# Fitting an antibody Fv to a loop-rich surface of a PDZ domain-containing protein

A surface that mixes exposed charges with aromatic and aliphatic side chains poses a double problem. A binder has to cover the nonpolar groups while giving new partners to the polar groups it takes out of water. Here that surface, much of it made of loops, belongs to a PDZ domain-containing protein from a marine sediment metagenome.

Target sequence: MQGFKICDDKGFHIGLANGFTVSVQFGRGNYCQHHHDTNWGTPNAGRSFDAETAVFSPEDVLIPVNGNTVQGWQRPNDVVRLLTVVARQKITATHIRLKK

Starting antibody Fv: VH: QVHLEESGGGLVKPGGSLRLSCVASGFTFSRNTMSWIRQAPGKGLEWLSYIDSDGITTSNADSMKGRFTISRDNARSSLYLQVHSLRVEDTAVYYCAREPDSPTEPIYALDHWGQGTLVTVSS VL: QSALTQPPSASGTPGQRVTISCSGSSSIMRRGILHWYQQLPGTAPKLLIYSNNKRPSGVPDRFSGSRSGTSASLAISGLRSEDEADYYCAAFEYNSRIYVFGTGTKVTVL

Structure prediction before any mutation:
């Protein structure tokens, strides 16, 4: 499932060559800049300082990154780091470790 | 201390309506996604709906079917469920519950629940 | 109609280990974030395990959760009389953003 998928107006998925998928979401209701947004009645802004991320295995299983199934408040460079590590994973990996 | 208190239940005839309320204290209500869940007597838990902190984004179980409307008033730290066209099978204890506002891991679970309010639909 | 199925009952004597299975459709089990709730008689549910296997503060370590494939388990080690309750698995399906509760398991301490 390699490629890009738009997820409504809240974010996107990136399917990598090794079969892993990274979800990057930054709309209302996600754990990002817009999580505490008080400007009710407006659509999603289509941009954000940060994002909520998740990783799906080649078997479409939501797997943890450093012990957390979902990662909030991820800056663009955090997403770059995540993508770099996930792209190198063996197809059998059931968790992701990022160095701090 | 986190506290949630439901009210507005009672005995109502089929076809009637009720407005259930949930008053929150001990946390910043406007930062939390809130849910309604019900439990018929002797039965399991059934999630009905949530509303996110901005009061716009909702998610609804199929059982809502346009008869139930979730809303919130952040200035009053209150969550509401408007229930219309009640049927005998809507007899249940109705709970409100919160999703935590975790600064590290998004936790899509319901970490605090109210005591529930009983709605009895009987002719 | 629940997408999550549990055995209706389980029992043990004090000190035993009891396990409760939770299974569901491929989609809910793959993309779901699994949780467990304890409901003591006459009380509201309490979050027991979240995100598959994590314990909230105040939950004893004799309660543990695990996942394998399309199923999940709750284990209660060192069973005590106060563990007699109904137990529900639950999932938040990450893509559709819905909560689903399991059918519930009544645990009896003999």
């Amino acid at each position: 499932m390699q490629g890009f998928k738009i997820c409504d107006d809240k974010g996107f998925h990136i399917g990598l060559a090794n079969g892993f998928t990274v979800s990057v979401q930054f709309g209302r209701g996600n754990y990002c800049q817009h999580h505490h947004d008080t400007n009710w009645g407006t659509p999603n802004a289509g941009r954000s300082f940060d994002a909520e991320t998740a990783v799906f295995s080649p078997e479409d299983v939501l797997i943890p990154v450093n012990g957390n199934t979902v990662q909030g408040w991820q800056r663009p460079n955090d997403v770059v780091r995540l993508l770099t590590v996930v792209a190198r994973q063996k197809i059998t990996a059931t968790h992701i470790r990022l160095k701090k | 201390q986190v506290h949630l208190e439901e009210s507005g239940g009672g005995l109502v005839k089929p076809g009637g309506s009720l407005r259930l309320s949930c008053v929150a204290s001990g946390f910043t209500f406007s930062r939390n996604t809130m849910s309604w869940i019900r439990q018929a007597p002797g039965k399991g838990l059934e999630w009905l709906s949530y509303i996110d902190s901005d009061g716009i984004t909702t998610s609804n179980a199929d059982s809502m079917k346009g008869r139930f409307t979730i809303s919130r008033d952040n200035a009053r730290s209150s969550l509401y469920l408007q229930v219309h066209s009640l049927r005998v099978e809507d007899t249940a204890v109705y709970y409100c519950a919160r999703e935590p506002d975790s600064p590290t891991e998004p936790i899509y679970a319901l970490d605090h629940w109210g005591q529930g309010t009983l709605v009895t639909v009987s002719s | 109609q629940s997408a999550l199925t549990q055995p209706p009952s389980a029992s043990g004597t004090p000190g035993q280990r009891v396990t409760i299975s939770c299974s569901g459709s491929s989609s809910i089990m793959r993309r779901g974030i699994l949780h467990w709730y304890q409901q003591l008689p006459g009380t509201a549910p309490k979050l027991l395990i979240y995100s598959n296997n994590k314990r909230p503060s105040g939950v004893p370590d004799r309660f543990s959760g695990s996942r394998s494939g399309t199923s999940a388990s709750l284990a209660i080690s060192g069973l005590r009389s106060e563990d007699e309750a109904d137990y529900y698995c639950a999932a938040f399906e990450y893509n559709s953003r819905i909560y689903v509760f399991g059918t519930g398991t009544k645990v009896t301490v003999l």

Every structure and every effect on binding here is a computer prediction, not a measurement. Binder residues are marked VH or VL, and numbering runs sequentially along each chain rather than following an antibody scheme.

## CDR-L3 and CDR-H3, facing target Glu52 and Tyr31

VL R97T replaces a CDR-L3 arginine that only grazes target Asn30 and Glu52. The variant is predicted to bind far worse than the starting design. It cannot be placed reliably on the target, so its contacts are unknown. A long, positive side chain near target Glu52 may matter more than the light contact suggests.

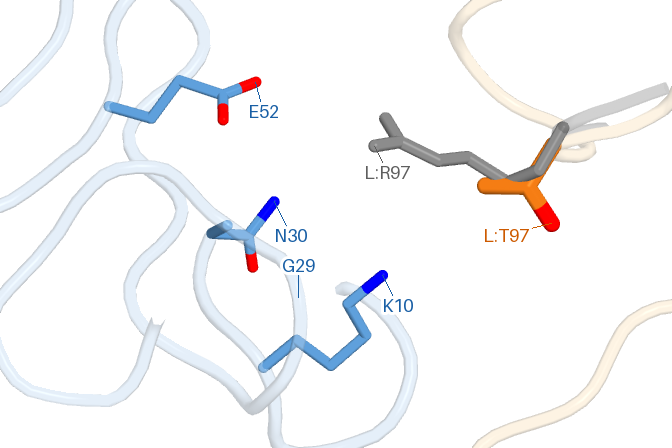
VL R97T beside target Lys10, Asn30 and Glu52, with the old side chain gray, the new one orange and target residues blue. Dashes in these pictures mark polar contacts in a single prediction; only those that persist from model to model count as bonds in the text.

VH P100L/P106W changes two CDR-H3 prolines. VH Pro100 hydrogen-bonds through its backbone to target Tyr31, while VH Pro106 rests against target Tyr31, Val70, Gln71 and Gly72. Predicted affinity falls sharply, and no trustworthy arrangement of the complex emerges. Added bulk or lost loop rigidity could be responsible, but the substitutions cannot be judged separately.

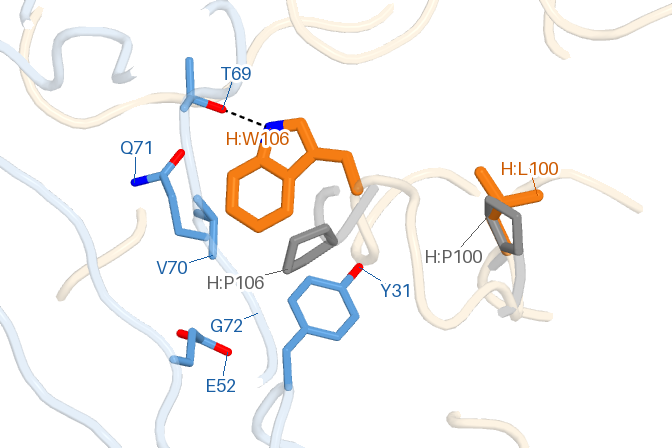
VH P100L/P106W with target Tyr31, Val70, Gln71 and Gly72.

VH S102L alters a CDR-H3 serine that brushes target Tyr31 and Trp73. This variant is predicted to bind better and becomes the best design so far. The leucine itself only skims target Trp73. Elsewhere, VL Ile33 gains contact with target Thr69, while VH Ile56 and VH Asn74 lose contact with target Gly41 and Trp40, respectively. These shifts do not clearly explain the gain.

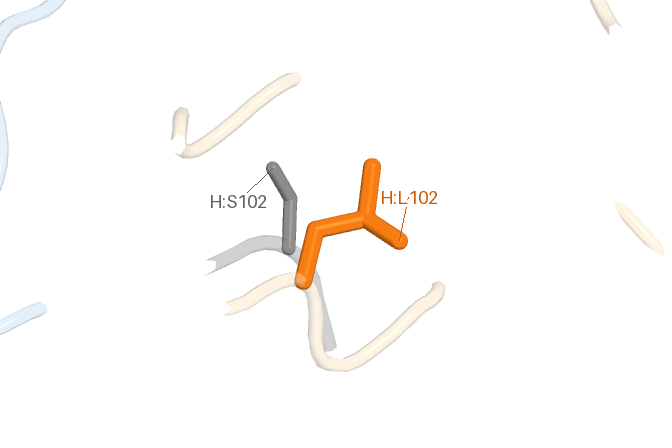
VH S102L, with no target residue near enough to show.

## CDR-H1, CDR-L1 and CDR-H2

With VH Leu102 carried forward, VH N32H changes a CDR-H1 asparagine that has no stable contact with the target. Predicted affinity is essentially unchanged, and the variant is set aside. The histidine finds no lasting partner either, which probably explains the indifference.

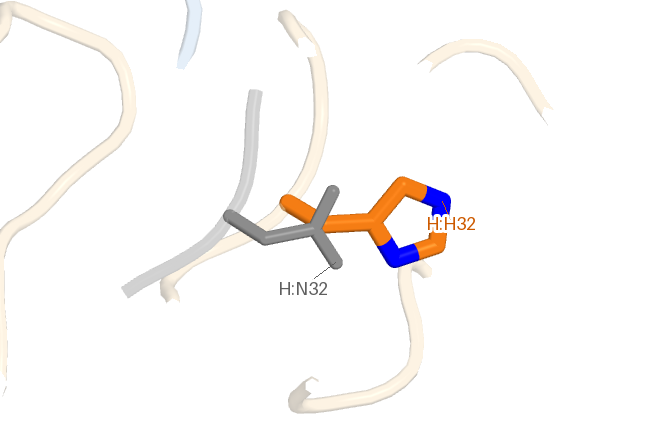
VH N32H, with no target residue within drawing range.

VL R31T removes a CDR-L1 arginine that lies against target Phe56 and Asp60 and forms a salt bridge with the latter. The predicted effect is strongly negative, and the variant's position on the target is too uncertain to interpret. Arginine offers both a hydrocarbon stem for packing and a charged tip, and the short, neutral threonine probably replaces neither.

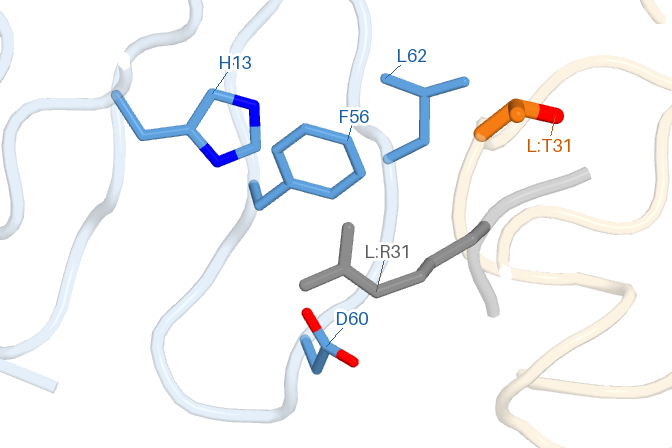
VL R31T overlaid on the earlier design's pose, with target His13, Phe56, Asp60 and Leu62.

VH N32H/D52Y pairs the same CDR-H1 substitution with one at a CDR-H2 aspartate that scarcely reaches target Gly29. The pair is predicted to strengthen binding, and both substitutions join the best design so far. VH Tyr52 lies against target Arg28 and Gly29, VH Ser53 gains packing with target His36, and VH His32 still has no steady partner. Since VH N32H alone makes no difference, the broad tyrosine ring is the likely source of the gain, although it is never tested without the histidine.

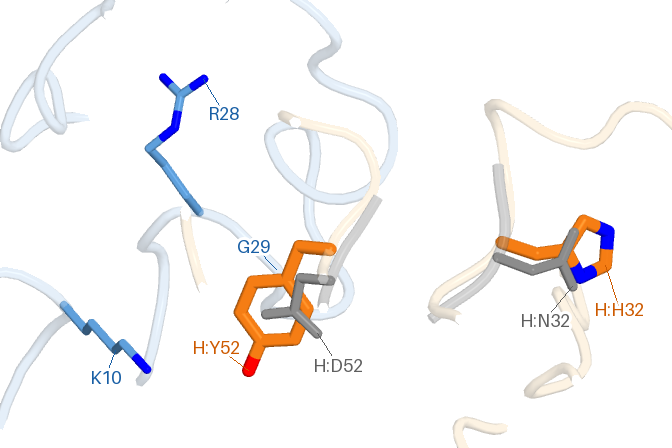
VH N32H/D52Y with target Lys10, Arg28 and Gly29.

## CDR-L3 and the target's strands

VL Y94R replaces a tyrosine that hydrogen-bonds to target Glu52 and nestles among target Glu52, Ala54, Phe56, Leu62 and Val70. The variant is predicted to bind much more weakly. The arginine makes a salt bridge to target Glu52 and a hydrogen bond to target Ser23, but gives up the nonpolar contacts. Hydrogen bonds from VH Arg31 to target His36 and from VH Pro100 to target Tyr31 also disappear. A new charge pair apparently cannot repay the loss of a ring that covers a hydrophobic patch.

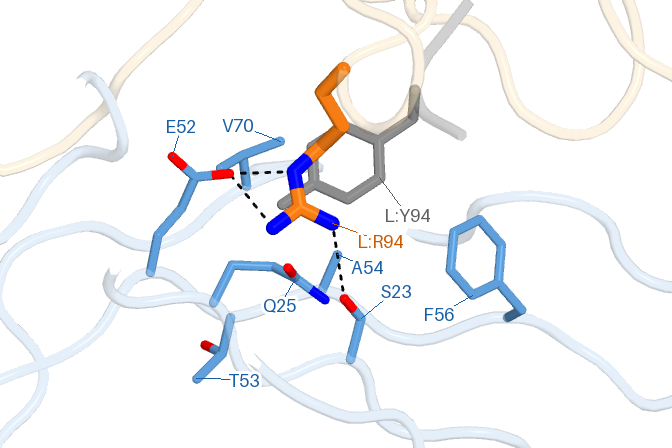
VL Y94R among target Ser23, Glu52, Ala54, Phe56 and Val70.

VH D101N/VL R97Y changes both chains. VH Asp101 touches and hydrogen-bonds to target His36. In the best design so far, VL Arg97 forms a salt bridge with target Glu52, though it also sits near the positive target Lys10. Predicted affinity falls. VH Asn101 keeps the hydrogen bond but not the packing, and VL Tyr97 hydrogen-bonds to target Asn30. Loss of the positive charge near target Glu52 would fit both this result and VL R97T, but either substitution could contribute.

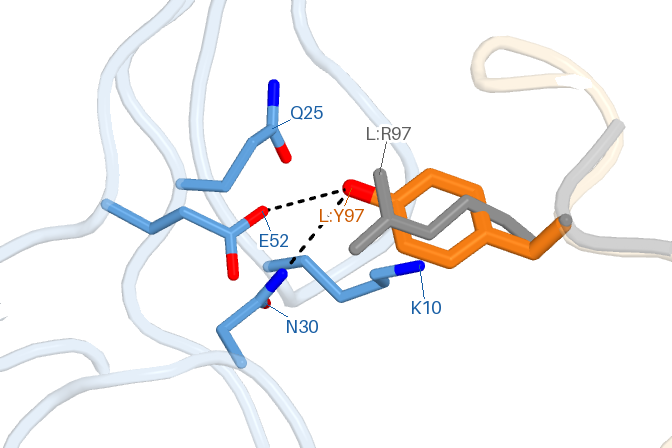
VL R97Y with target Lys10, Gln25, Asn30 and Glu52.

## CDR-H2 and the target's helical histidines

VH S53A removes the hydroxyl of a serine that hydrogen-bonds to the backbone of target His35 and leans on target His36. The variant is predicted to bind about as well, so the serine stays. Alanine preserves the contact with target His36, and VH Glu99 gains packing against target Tyr31. The serine's hydrogen bond seems dispensable, perhaps because water serves the target backbone equally well.

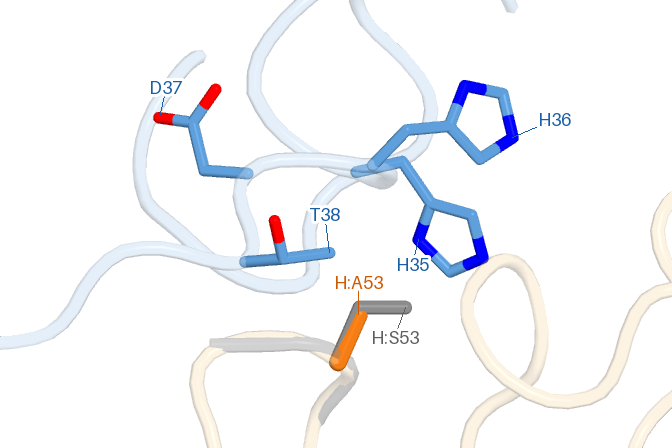
VH S53A beside target His35, His36, Asp37 and Thr38.

VH S53D puts a carboxylate in place of that same serine, next to target His35 and His36. This is predicted to weaken binding greatly. The aspartate hydrogen-bonds to target His36, but VH Asp54 loses its backbone bond to target Asp37, and VH Glu99 and VH Pro100 lose their bonds to target Tyr31. Because alanine is tolerated, the likely trouble is added charge or size close to the acidic VH Asp54 and target Asp37.

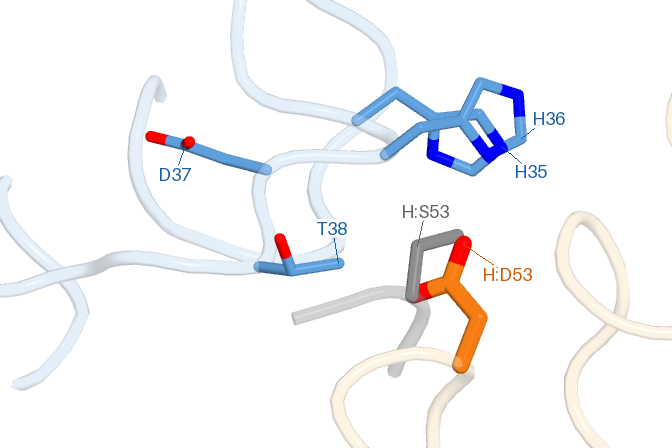
VH S53D beside target His35, His36, Asp37 and Thr38.

VH Y52F/P106W alters the tyrosine that covers target Arg28 and Gly29, along with the proline seated against target Tyr31 and Val70 to Gly72. Predicted affinity falls steeply. VH Phe52 keeps the tyrosine's contacts, whereas VH Trp106 has no consistent contact with the target. VH Ser53 and VH Pro100 lose their hydrogen bonds, and VH Glu105 no longer rests on target Asn68. The contacts point toward the tryptophan, although this pair does not isolate it.

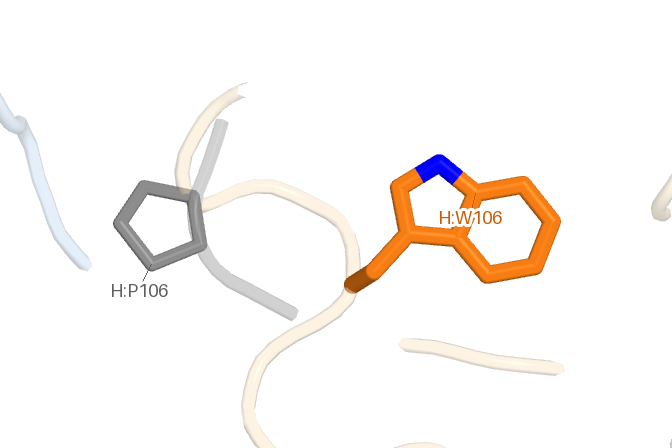
VH P106W with the earlier binder overlaid on the new pose and no target residue close enough to draw.

## CDR-L1 and the loop around target Asp60

VL R30I replaces an arginine that lies along target Asp60 and Val61 and shares a backbone hydrogen bond with target Leu62. The variant is predicted to bind worse. Isoleucine retains all of these contacts, so they do not explain the result. One possibility is a lost longer-range attraction to the acidic target Glu59 and Asp60.

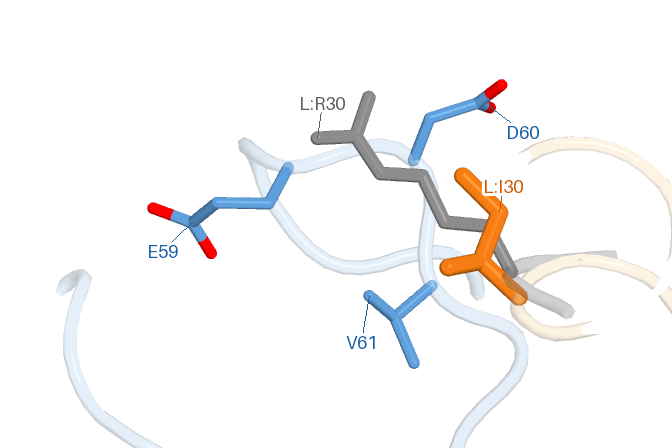
VL R30I next to target Glu59, Asp60 and Val61.

VH P100A/VL G32M changes the proline whose backbone bonds to target Tyr31 and a glycine in glancing contact with target Leu62. The predicted effect is neutral, and neither substitution is kept. VH Ala100 makes the same backbone bond, and VL Met32 adds no real packing. That bond evidently does not require a proline ring.

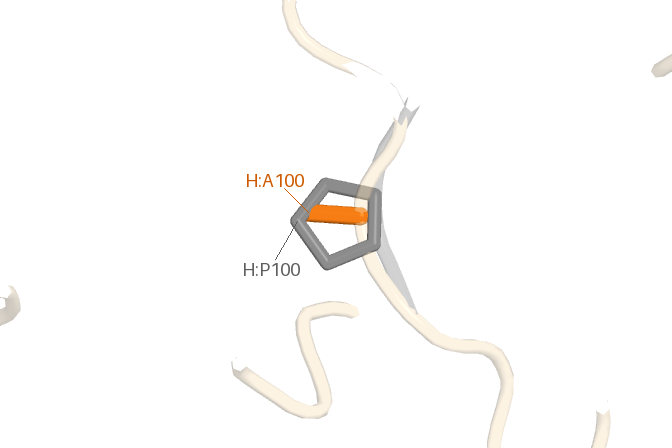
VH P100A, with no target residue near enough to appear.

## CDR-H3 against target Tyr31 and Val70 to Trp73

VH I56D/P106Y replaces a CDR-H2 isoleucine, which touches target Gly41 again in the best design so far, and the proline that meets target Tyr31 and Val70 to Gly72. The variant is predicted to bind far more weakly. VH Asp56 only grazes target Trp40 and Gly41, and VH Tyr106 hardly reaches target Tyr31. VH Ser53, Pro100 and Glu105 lose the same contacts as in VH Y52F/P106W. This suggests a shared problem with a large ring at VH position 106, though the aspartate may add to it.

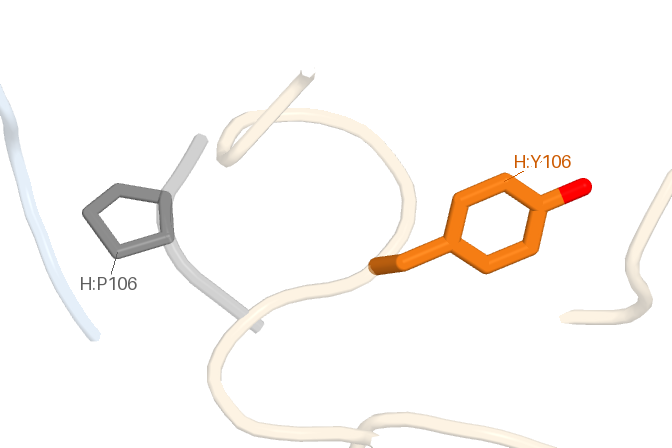
VH P106Y with the earlier binder superimposed on the new pose and no target residue in drawing range.

VH L102R/P106D introduces charges at the leucine that skims target Trp73 and at the same well-packed proline. The predicted effect is negative. VH Arg102 now lies against target Trp73 and VH Pro103 against target Tyr31, but VH Asp106 has no steady partner, and the VH Pro100 backbone bond is lost. A carboplate-free, largely nonpolar contact like the proline's is probably hard for aspartate to replace, although the arginine's share in the result is unknown.

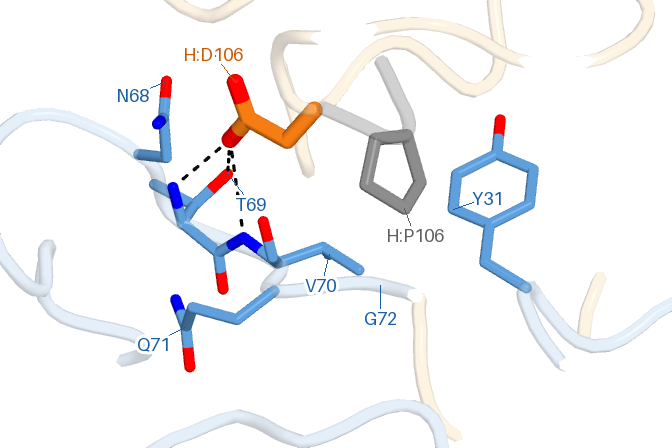
VH P106D with target Tyr31 and the stretch from Asn68 to Gly72.

VH D101L/P106I puts aliphatic side chains in place of the aspartate bonded to target His36 and the proline beside target Tyr31. Predicted affinity falls. VH Ile106 fits against target Tyr31, Val70, Gly72 and Trp73 and adds a backbone hydrogen bond to target Val70. VH Leu101 leaves target His36 for Trp73, while CDR-H2 loses packing with target Arg28 and His36 and its bond to target Asp37. Losses on that side may outweigh the new contacts, but neither substitution can be blamed alone.

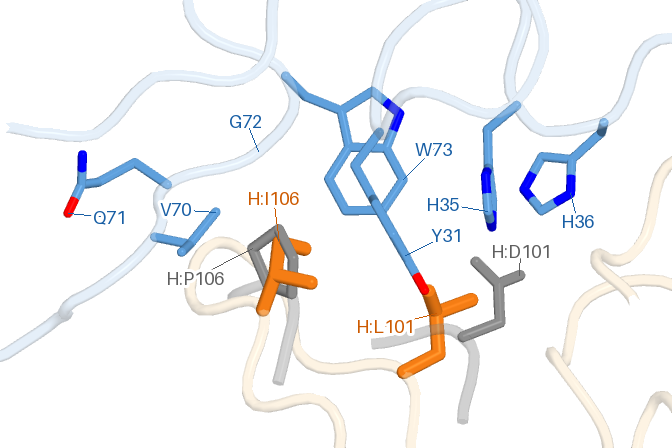
VH D101L/P106I with target Tyr31, His36, Val70, Gly72 and Trp73.

VH P106Y changes only the proline that sits against target Tyr31, Val70, Gln71 and Gly72. It is predicted to weaken binding severely. The tyrosine makes no lasting contact, VH Glu99 loses its hydrogen bond to target Tyr31, and VH Glu105 loses its packing with target Asn68. Here the effect belongs to one substitution. The likely reason is that compact proline both shapes the loop and fits a space too tight for a large aromatic side chain.

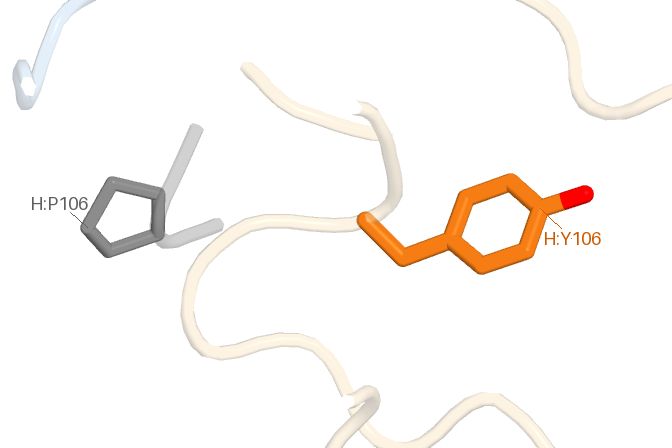
VH P106Y with the earlier binder placed on the new pose and no target residue close enough to show.

## The whole interface

The best design overall carries VH N32H/D52Y/S102L and an unchanged VL. It is predicted to bind far more tightly than the starting design, and its interface is modelled with confidence.

Final sequence: VH: QVHLEESGGGLVKPGGSLRLSCVASGFTFSRHTMSWIRQAPGKGLEWLSYIYSDGITTSNADSMKGRFTISRDNARSSLYLQVHSLRVEDTAVYYCAREPDLPTEPIYALDHWGQGTLVTVSS VL: QSALTQPPSASGTPGQRVTISCSGSSSIMRRGILHWYQQLPGTAPKLLIYSNNKRPSGVPDRFSGSRSGTSASLAISGLRSEDEADYYCAAFEYNSRIYVFGTGTKVTVL

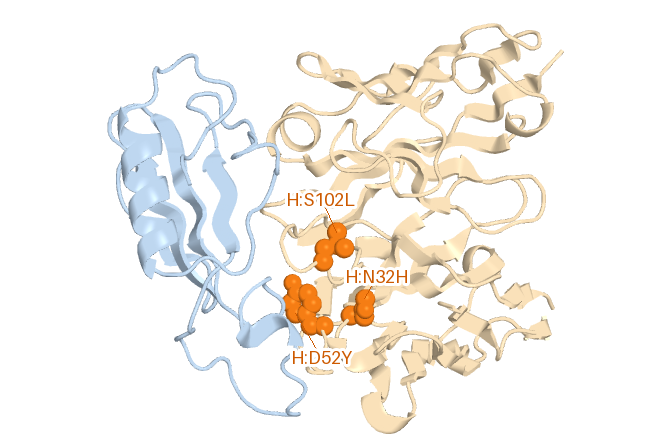
The final complex, with the target pale blue, the binder pale orange and the side chains of VH N32H/D52Y/S102L as orange spheres.

The predictions favor a closely fitted core around target Tyr31, Glu52 and Val70. It calls for compact proline at VH position 106 and tyrosine at VL position 94, whose ring covers nonpolar residues while it hydrogen-bonds to target Glu52. VH Tyr108 and VH Glu99 also engage this core, although neither is varied.

Around the core, the predictions favor arginines at VL positions 30, 31 and 97, facing the target's acidic residues. They also favor an aromatic ring at VH position 52 against target Arg28 and Gly29, a small neutral residue at VH position 53, and leucine over serine at VH position 102. Keeping VH Asp101 beside target His36 looks prudent, though that evidence comes only from paired substitutions.

The predictions argue against a bulky aromatic at VH position 106, a negative charge at VH position 53, neutral replacements for those VL arginines, and trading the packing of VL Tyr94 for a salt bridge.